Researcher: The target is a thioesterase family protein from Atopococcus tabaci: MTTTSTLTFTVKETETAQSVGSGGLPVLSTPHMIAYMEHTAWKAVENELDDVQTTVGTAVDIKHLTSTDVGKEVELTATLTASSEKTLTFHVEARADGRLIGEGTHQRAVITVDRFLESVK

The starting binder is a nanobody: QVQLVESGGGLVQAGGSLRLSCAASGFTFSKSTMYWYRQAPGKEREWVAAIYRSGSLTEYADSVKGRFTISRDNAKNTVYLQMNSLKPEDTAVYYCYVDRYGDYWGQGTQVTVSA

Predicted structure:
């Protein structure tokens, strides 16, 4: 059983390393490539969850392989590959112009929203 | 109020099969993630399987993958656990569980697997 989602993002100037403070160059930042990956994984399962549940990111282990300019389209694919008690593990890939620009694994915890928000107070 | 009632447990020889049922009431079953847990004598309760609202997404503990199948019938408000290739290590009380505005557990059903 395979759950997957593919979404496309266009790199914004506000998402560059220089803009987010993770580096000096005007190219897609590693943190924001990760944000695309998280968003895609989150959306891959959200319609299957209990209406009182969501997922929150708990781990990322990725490589950012190639720099990507502002204005380029990045295709994100998130595929559910493994699970344990309330933990979902995804393989995530980012591609621009058909070339792999980043990949790795991402874990998300399934949580009950009200209980989770109370626990962080 | 929320009620979960397990059934289908019993004594079975190793290599055998059992099908557990959990009848649910008192909440919107069709929108709820349902879980099976088990507790062997002297051990902590451990997660076995989960099934999400449509039944198309399921998850299993490594110790039961390939042997157990969780399923649901939303029209009957019932979740099932088909247990195949049973081992003595599967001996436990099996509990149905839902986490929806609180933690709700069934009373459990005993499964005993003899060598």

How does it sit, numbering each chain sequentially rather than by an antibody scheme?

Modeller: Every structure and effect on binding here is a computed prediction, not a measurement. The binder's CDR2 gathers around target E48, a helix residue, and neighbouring L49. CDR1 meets target D50, D51 and Q53, while CDR3 packs against V52 and forms salt bridges with D50, D51, K86 and R115. Binder framework residues Y37 and W47 lie against target E85.

Researcher: Would ordering R53K give me a better binder than I have now?

Modeller: Yes, a better one is predicted. In CDR2, arginine rests against target E48 and L49 and hydrogen bonds to the L49 backbone. Lysine does the same and also reaches the N47 backbone, so its compact charged tip may fit these carbonyls better. This becomes the reference, the best design so far, on which candidates are built and judged.

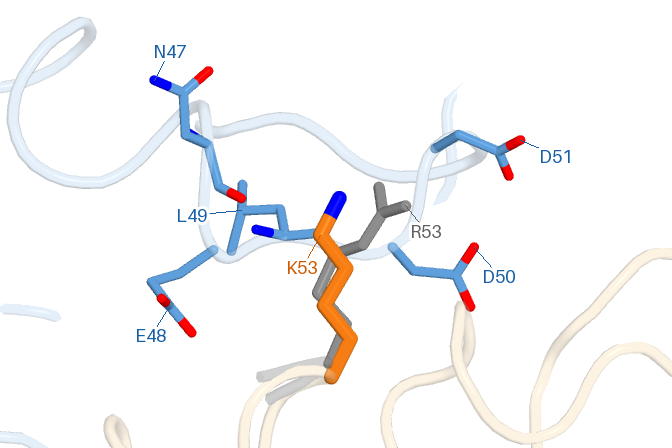
R53K beside target N47, E48 and L49, with the old side chain gray, the new one orange and the target's residues blue. These views use one predicted model apiece and draw its polar contacts as dashes; the text goes by what most predictions agree on, which may be fewer bonds.

Researcher: Does S32K leave the target bound more firmly than the reference does?

Modeller: Yes, more firmly in the model, and the edit is kept. This CDR1 serine only grazes target D50, whereas lysine forms salt bridges with D50 and D51. Binder R100 loses its own bridges to that pair, so the benefit may also involve new hydrogen bonds from binder T33 to target D50 and from binder T58 to target S83.

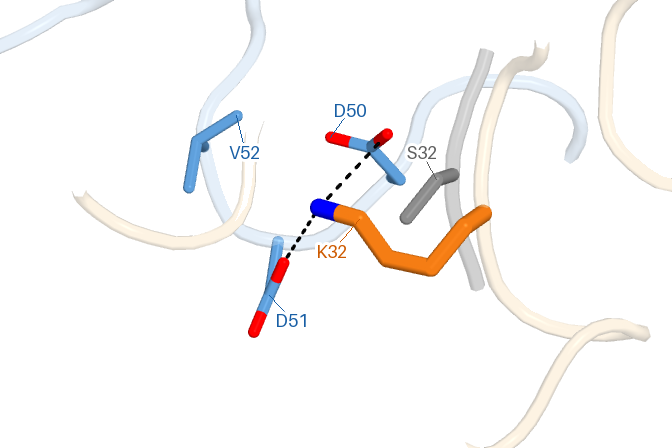
S32K with target D50, D51 and V52.

Researcher: Does Y52A compromise binding?

Modeller: Yes, predicted binding suffers badly. The CDR2 tyrosine lies against target E48 and L49, and with alanine the binder has no reliable placement. A methyl group probably cannot cover the surface that the ring does.

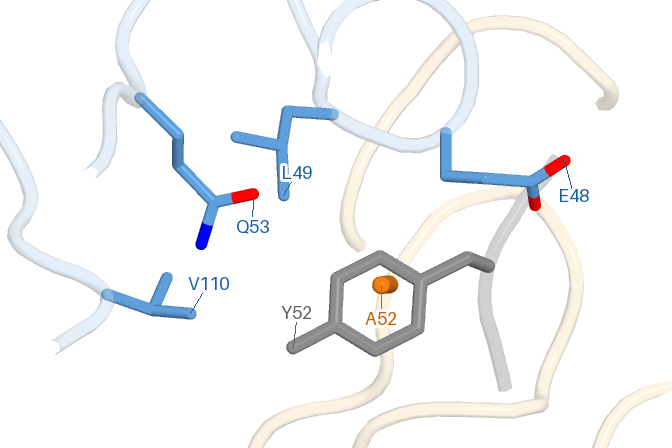
Y52A with target E48, L49, Q53 and V110.

Researcher: Does S54Y retain, exceed or fall short of the reference's binding?

Modeller: It is predicted to fall short. This CDR2 serine hydrogen bonds to target E48 through both backbone and side chain. Tyrosine trades those bonds for packing against N47 and E48, which suggests that a short hydroxyl side chain suits the glutamate better than extra bulk.

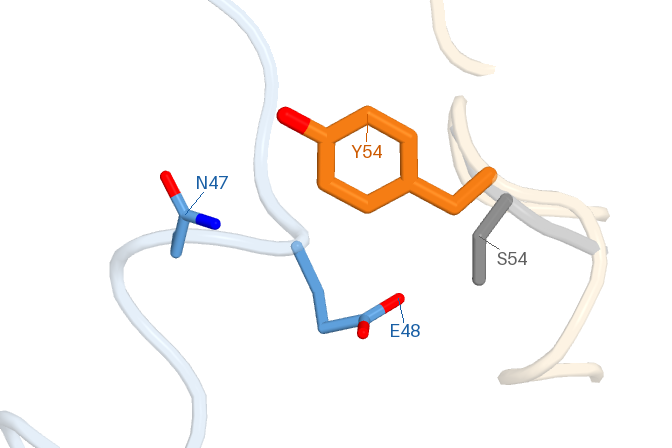
S54Y beside target N47 and E48.

Researcher: How does D99F change affinity?

Modeller: It probably lowers it, according to the model. The CDR3 aspartate touches target V52 and forms a salt bridge with R115. Phenylalanine leans on T112 and R115, while binder Y101 loses contact with target V52. The ring may cost a charged interaction while offering no polar group in return.

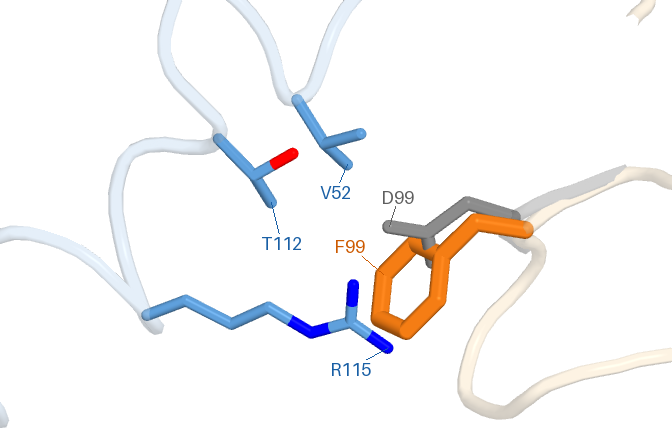
D99F with target V52, T112 and R115.

Researcher: Would ordering Y35Q give me a better binder?

Modeller: No, an equivalent one is expected, so the reference stays. The CDR1 tyrosine hydrogen bonds to target Q53, while glutamine hardly reaches Q53 or K86. Either that bond matters little or new contacts compensate, including a backbone hydrogen bond between binder Y60 and target E85.

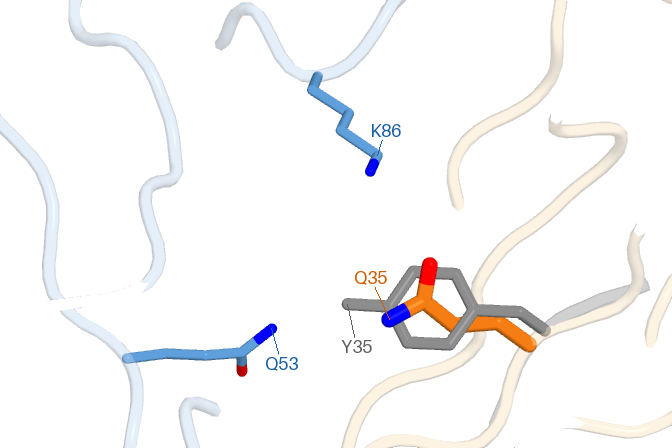
Y35Q with target Q53 and K86.

Researcher: I'm curious whether K31R holds the target more firmly.

Modeller: No, less firmly, by prediction. Lysine and arginine both merely brush target D50 from this CDR1 position, and the contacts don't explain the drop.

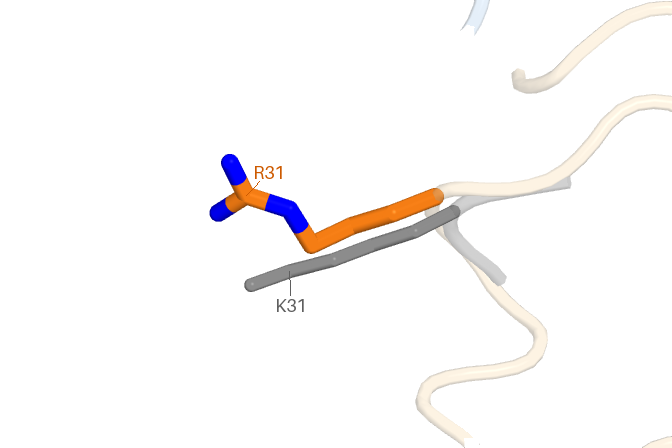
K31R, with no target residue near enough to be drawn.

Researcher: Does K32N+T33R+T58N compromise binding?

Modeller: Yes, severely in the model, which finds no dependable pose. In the reference, CDR1 K32 pairs with target D50 and D51, its neighbour T33 hydrogen bonds to target D50 and Q53, and the backbone of CDR2 T58 bonds to target S83. Arginine might crowd the space threonine occupies, but no single edit can be blamed.

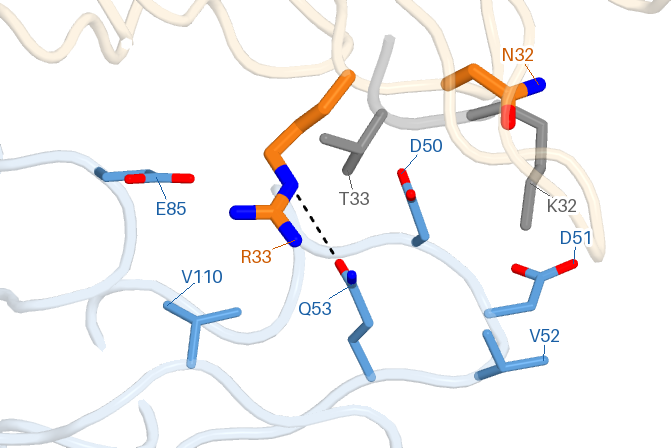
T33R and K32N with target D50, D51, V52 and Q53.

Researcher: Does Y52H retain, exceed or fall short of the reference's binding?

Modeller: It falls far short in the prediction. Tyrosine's packing against target E48 and L49 gives way to an uncertain placement of the binder. Histidine is aromatic too, but smaller and more polar, so a ring alone seems insufficient.

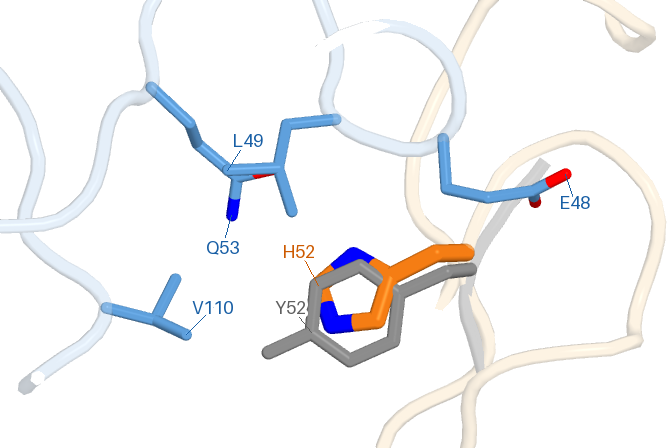
Y52H with target E48, L49, Q53 and V110.

Researcher: How does K53A change affinity?

Modeller: Predicted affinity drops sharply. Alanine keeps the backbone hydrogen bond to target E48 and touches D50, but loses lysine's packing against E48 and L49 and its bonds to the N47 and L49 backbones. Binder Y52 also slips off target E48. The position appears to need a long side chain ending in a hydrogen bond donor.

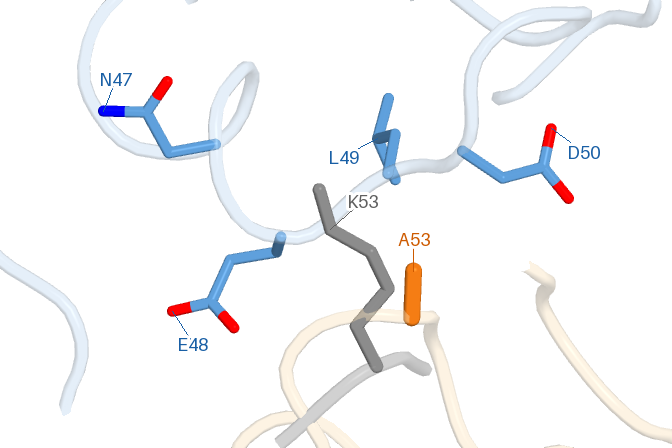
K53A with target N47, E48, L49 and D50.

Researcher: Would S54N be a better binder to order?

Modeller: No, it is predicted to be worse. Serine's hydrogen bonds to target E48 disappear, and asparagine makes only glancing contact with N47 and E48. Like tyrosine, it can donate hydrogen bonds, so serine's size and geometry are probably what count.

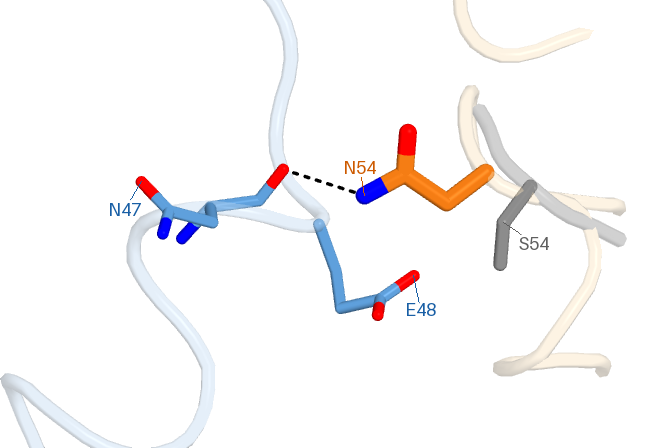
S54N beside target N47 and E48.

Researcher: Does Y52D leave the target more firmly bound?

Modeller: No, far less firmly in the model, with no trustworthy pose. Aspartate removes the ring that rests on target E48 and L49 and would put a negative charge near that glutamate. Repulsion may contribute, but alanine and histidine also fare badly, making lost packing the likelier shared cause.

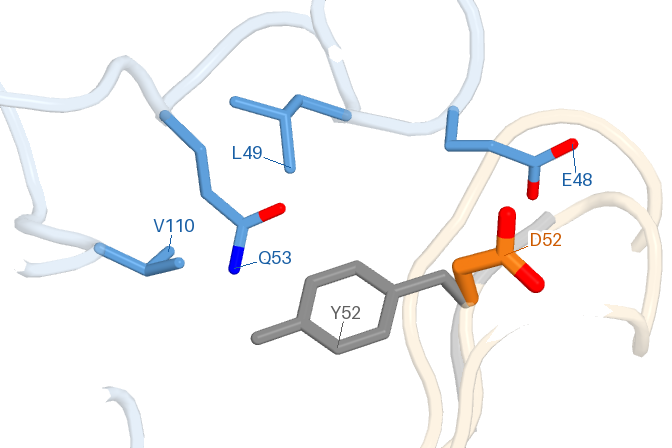
Y52D laid onto the earlier design's pose, with target E48, L49, Q53 and V110.

Researcher: Does E59D compromise binding?

Modeller: No, it is a predicted improvement and joins the reference. This CDR2 glutamate contacts target S83 and K86 and hydrogen bonds to the K86 backbone. Aspartate sits against S83 and S84 and bonds to the backbones of S84, E85 and K86. The charge is unchanged, so the shorter side chain probably positions the carboxylate better among that turn's amides. Binder framework residues W47, D62 and K65 also gain contacts along this stretch.

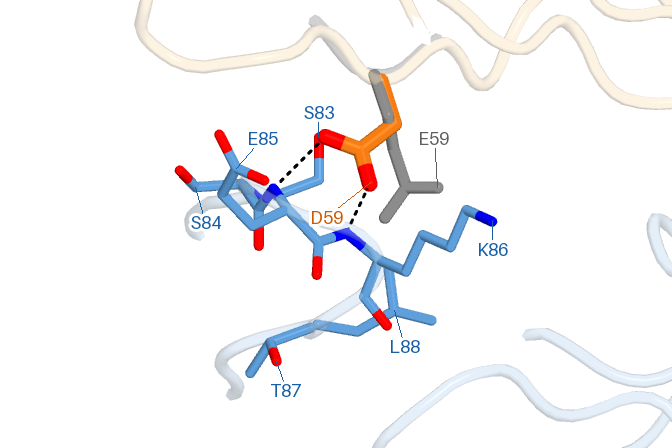
E59D with target S83, S84, E85 and K86.

Researcher: Does L57Y+D59T+D103S retain, exceed or fall short of that binding?

Modeller: It is computed to fall far short, and the binder cannot be placed with confidence. The edits replace CDR2 L57, which rests on target E48, the aspartate that grips the target's S84 to K86 backbone, and CDR3 D103, which scarcely meets target R115. Losing that grip is a plausible cause, but this candidate doesn't isolate it.

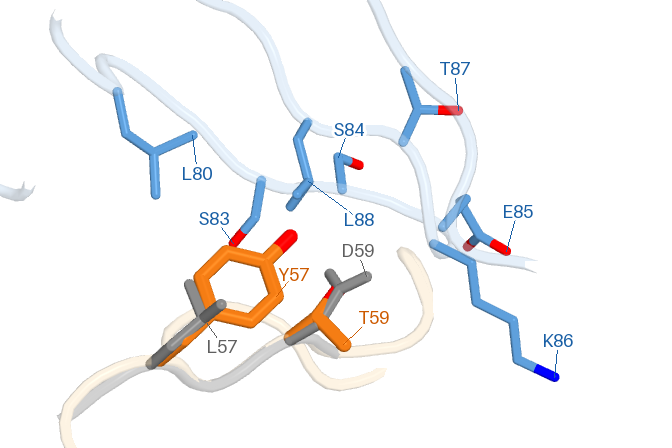
D59T and L57Y laid onto the earlier design's pose, with target L80 and S83 through L88.

Researcher: How does D103K change affinity?

Modeller: The prediction is that it probably stays unchanged, so the edit isn't kept. Aspartate has only marginal contact with target R115 in the reference. Lysine packs against it despite their like charges, and binder D99 gains a hydrogen bond to target T112. Tolerance of a charge reversal suggests that position 103 contributes little.

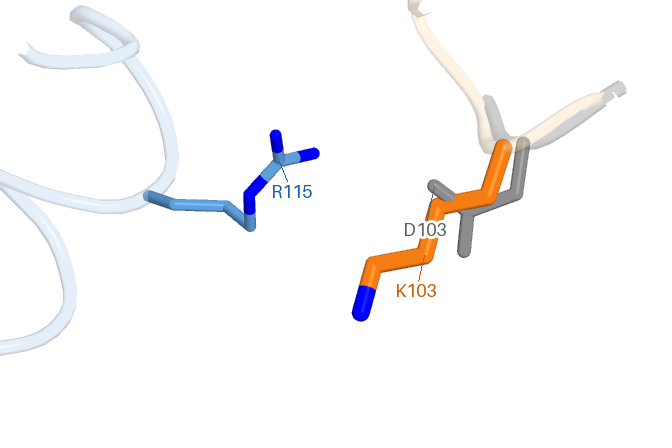
D103K beside target R115.

Researcher: Would ordering K32T+L57I+D99Y give me a better binder?

Modeller: Yes, a better one is expected, and all three edits carry forward. Threonine gives up lysine's salt bridges to target D50 and D51, while binder R100 regains its bridge to D50. Isoleucine keeps leucine's contact with target E48 and adds the hydrophobic V45 and L80. Tyrosine loses aspartate's bridge to target R115 but lies against V52, T112, D114 and R115, hydrogen bonding to D114. Its hydroxyl might distinguish it from phenylalanine, though the credit belongs only to the combination.

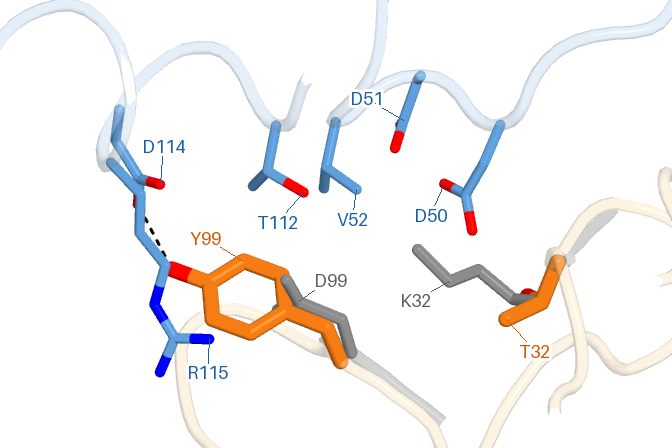
D99Y and K32T with target D50, D51, V52, T112, D114 and R115.

Researcher: I'm curious whether Y35T leaves the target bound more firmly.

Modeller: Yes, more firmly as modelled, and it becomes the reference. Tyrosine's hydrogen bond to target Q53 goes, and threonine makes no lasting target contact. Binder Y60 gains a backbone bond with target E85, but that also appears with glutamine, which brings no gain. The contacts leave threonine's advantage unexplained.

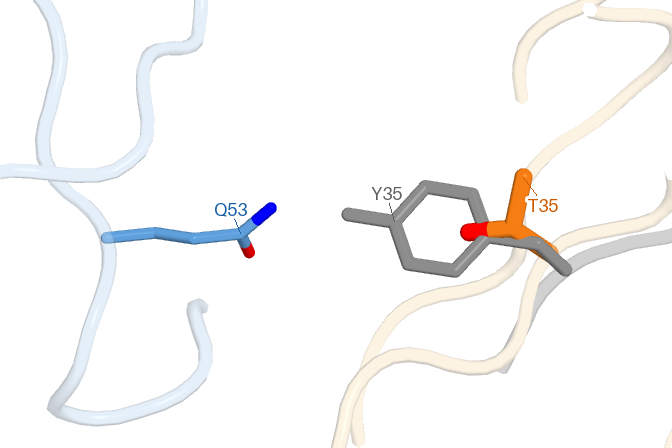
Y35T with target Q53.

Researcher: Does D59E compromise binding?

Modeller: Yes, the predicted loss is large, so aspartate stays. Glutamate keeps the hydrogen bond to the target's K86 backbone but loses those to S84 and E85. Binder W47, Y60 and D62 also lose contacts with that turn. This reversal supports the idea that side chain length matters here.

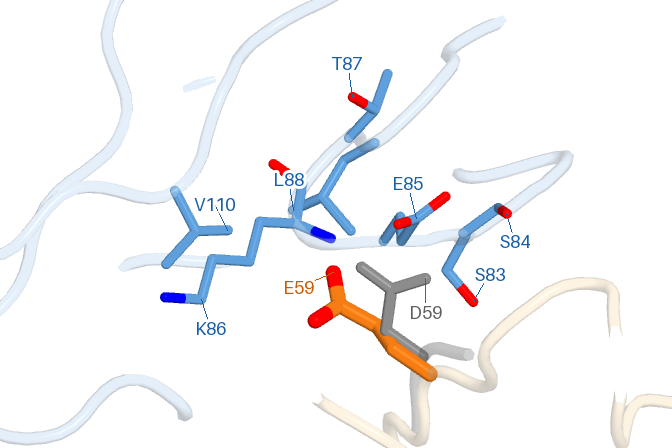
D59E with target S83, S84, E85 and K86.

Researcher: Which design comes out best overall?

Modeller: The one carrying S32T+Y35T+R53K+L57I+E59D+D99Y, which has a confidently modelled interface and is predicted to bind far better than the start: QVQLVESGGGLVQAGGSLRLSCAASGFTFSKTTMTWYRQAPGKEREWVAAIYKSGSITDYADSVKGRFTISRDNAKNTVYLQMNSLKPEDTAVYYCYVYRYGDYWGQGTQVTVSA

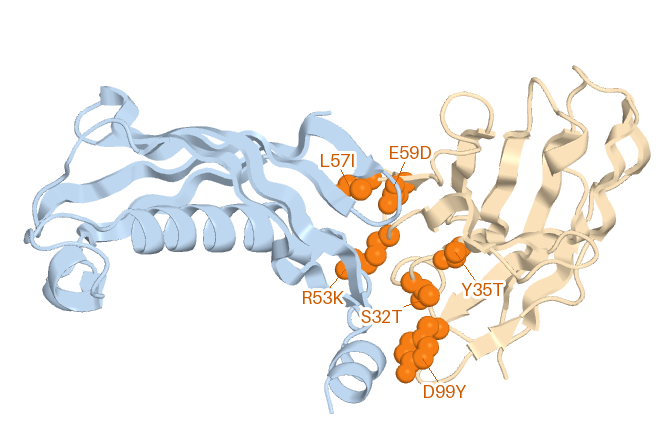
The whole final complex, with the target pale blue, the binder pale orange and side chains that differ from the start as orange spheres.

Researcher: What does this target want from a binder?

Modeller: The predictions favor an interface carried by CDR2 at two sites. Around target E48 and L49, they favor the broad ring of binder Y52, a lysine at 53 to reach backbone carbonyls, and a small serine at 54, which joins G55 and S56 in hydrogen bonding to that glutamate. At the target's S84 to K86 turn, they favor a short aspartate at binder position 59, supported by framework W47, Y60, D62 and K65.

Around this core, binder T33 bonds to target D50 and Q53, and binder R100 supplies positive charge for target D50 and D51. Binder T32, hydrophobic I57 and aromatic Y99 are favored as a set. Threonine is preferred at 35, and 103 tolerates either charge.

The predictions argue against shrinking 52 or cutting 53 back to alanine, enlarging 54, lengthening 59, or introducing arginine at 31 or phenylalanine alone at 99. On this surface, a side chain's reach and shape appear to matter at least as much as its charge.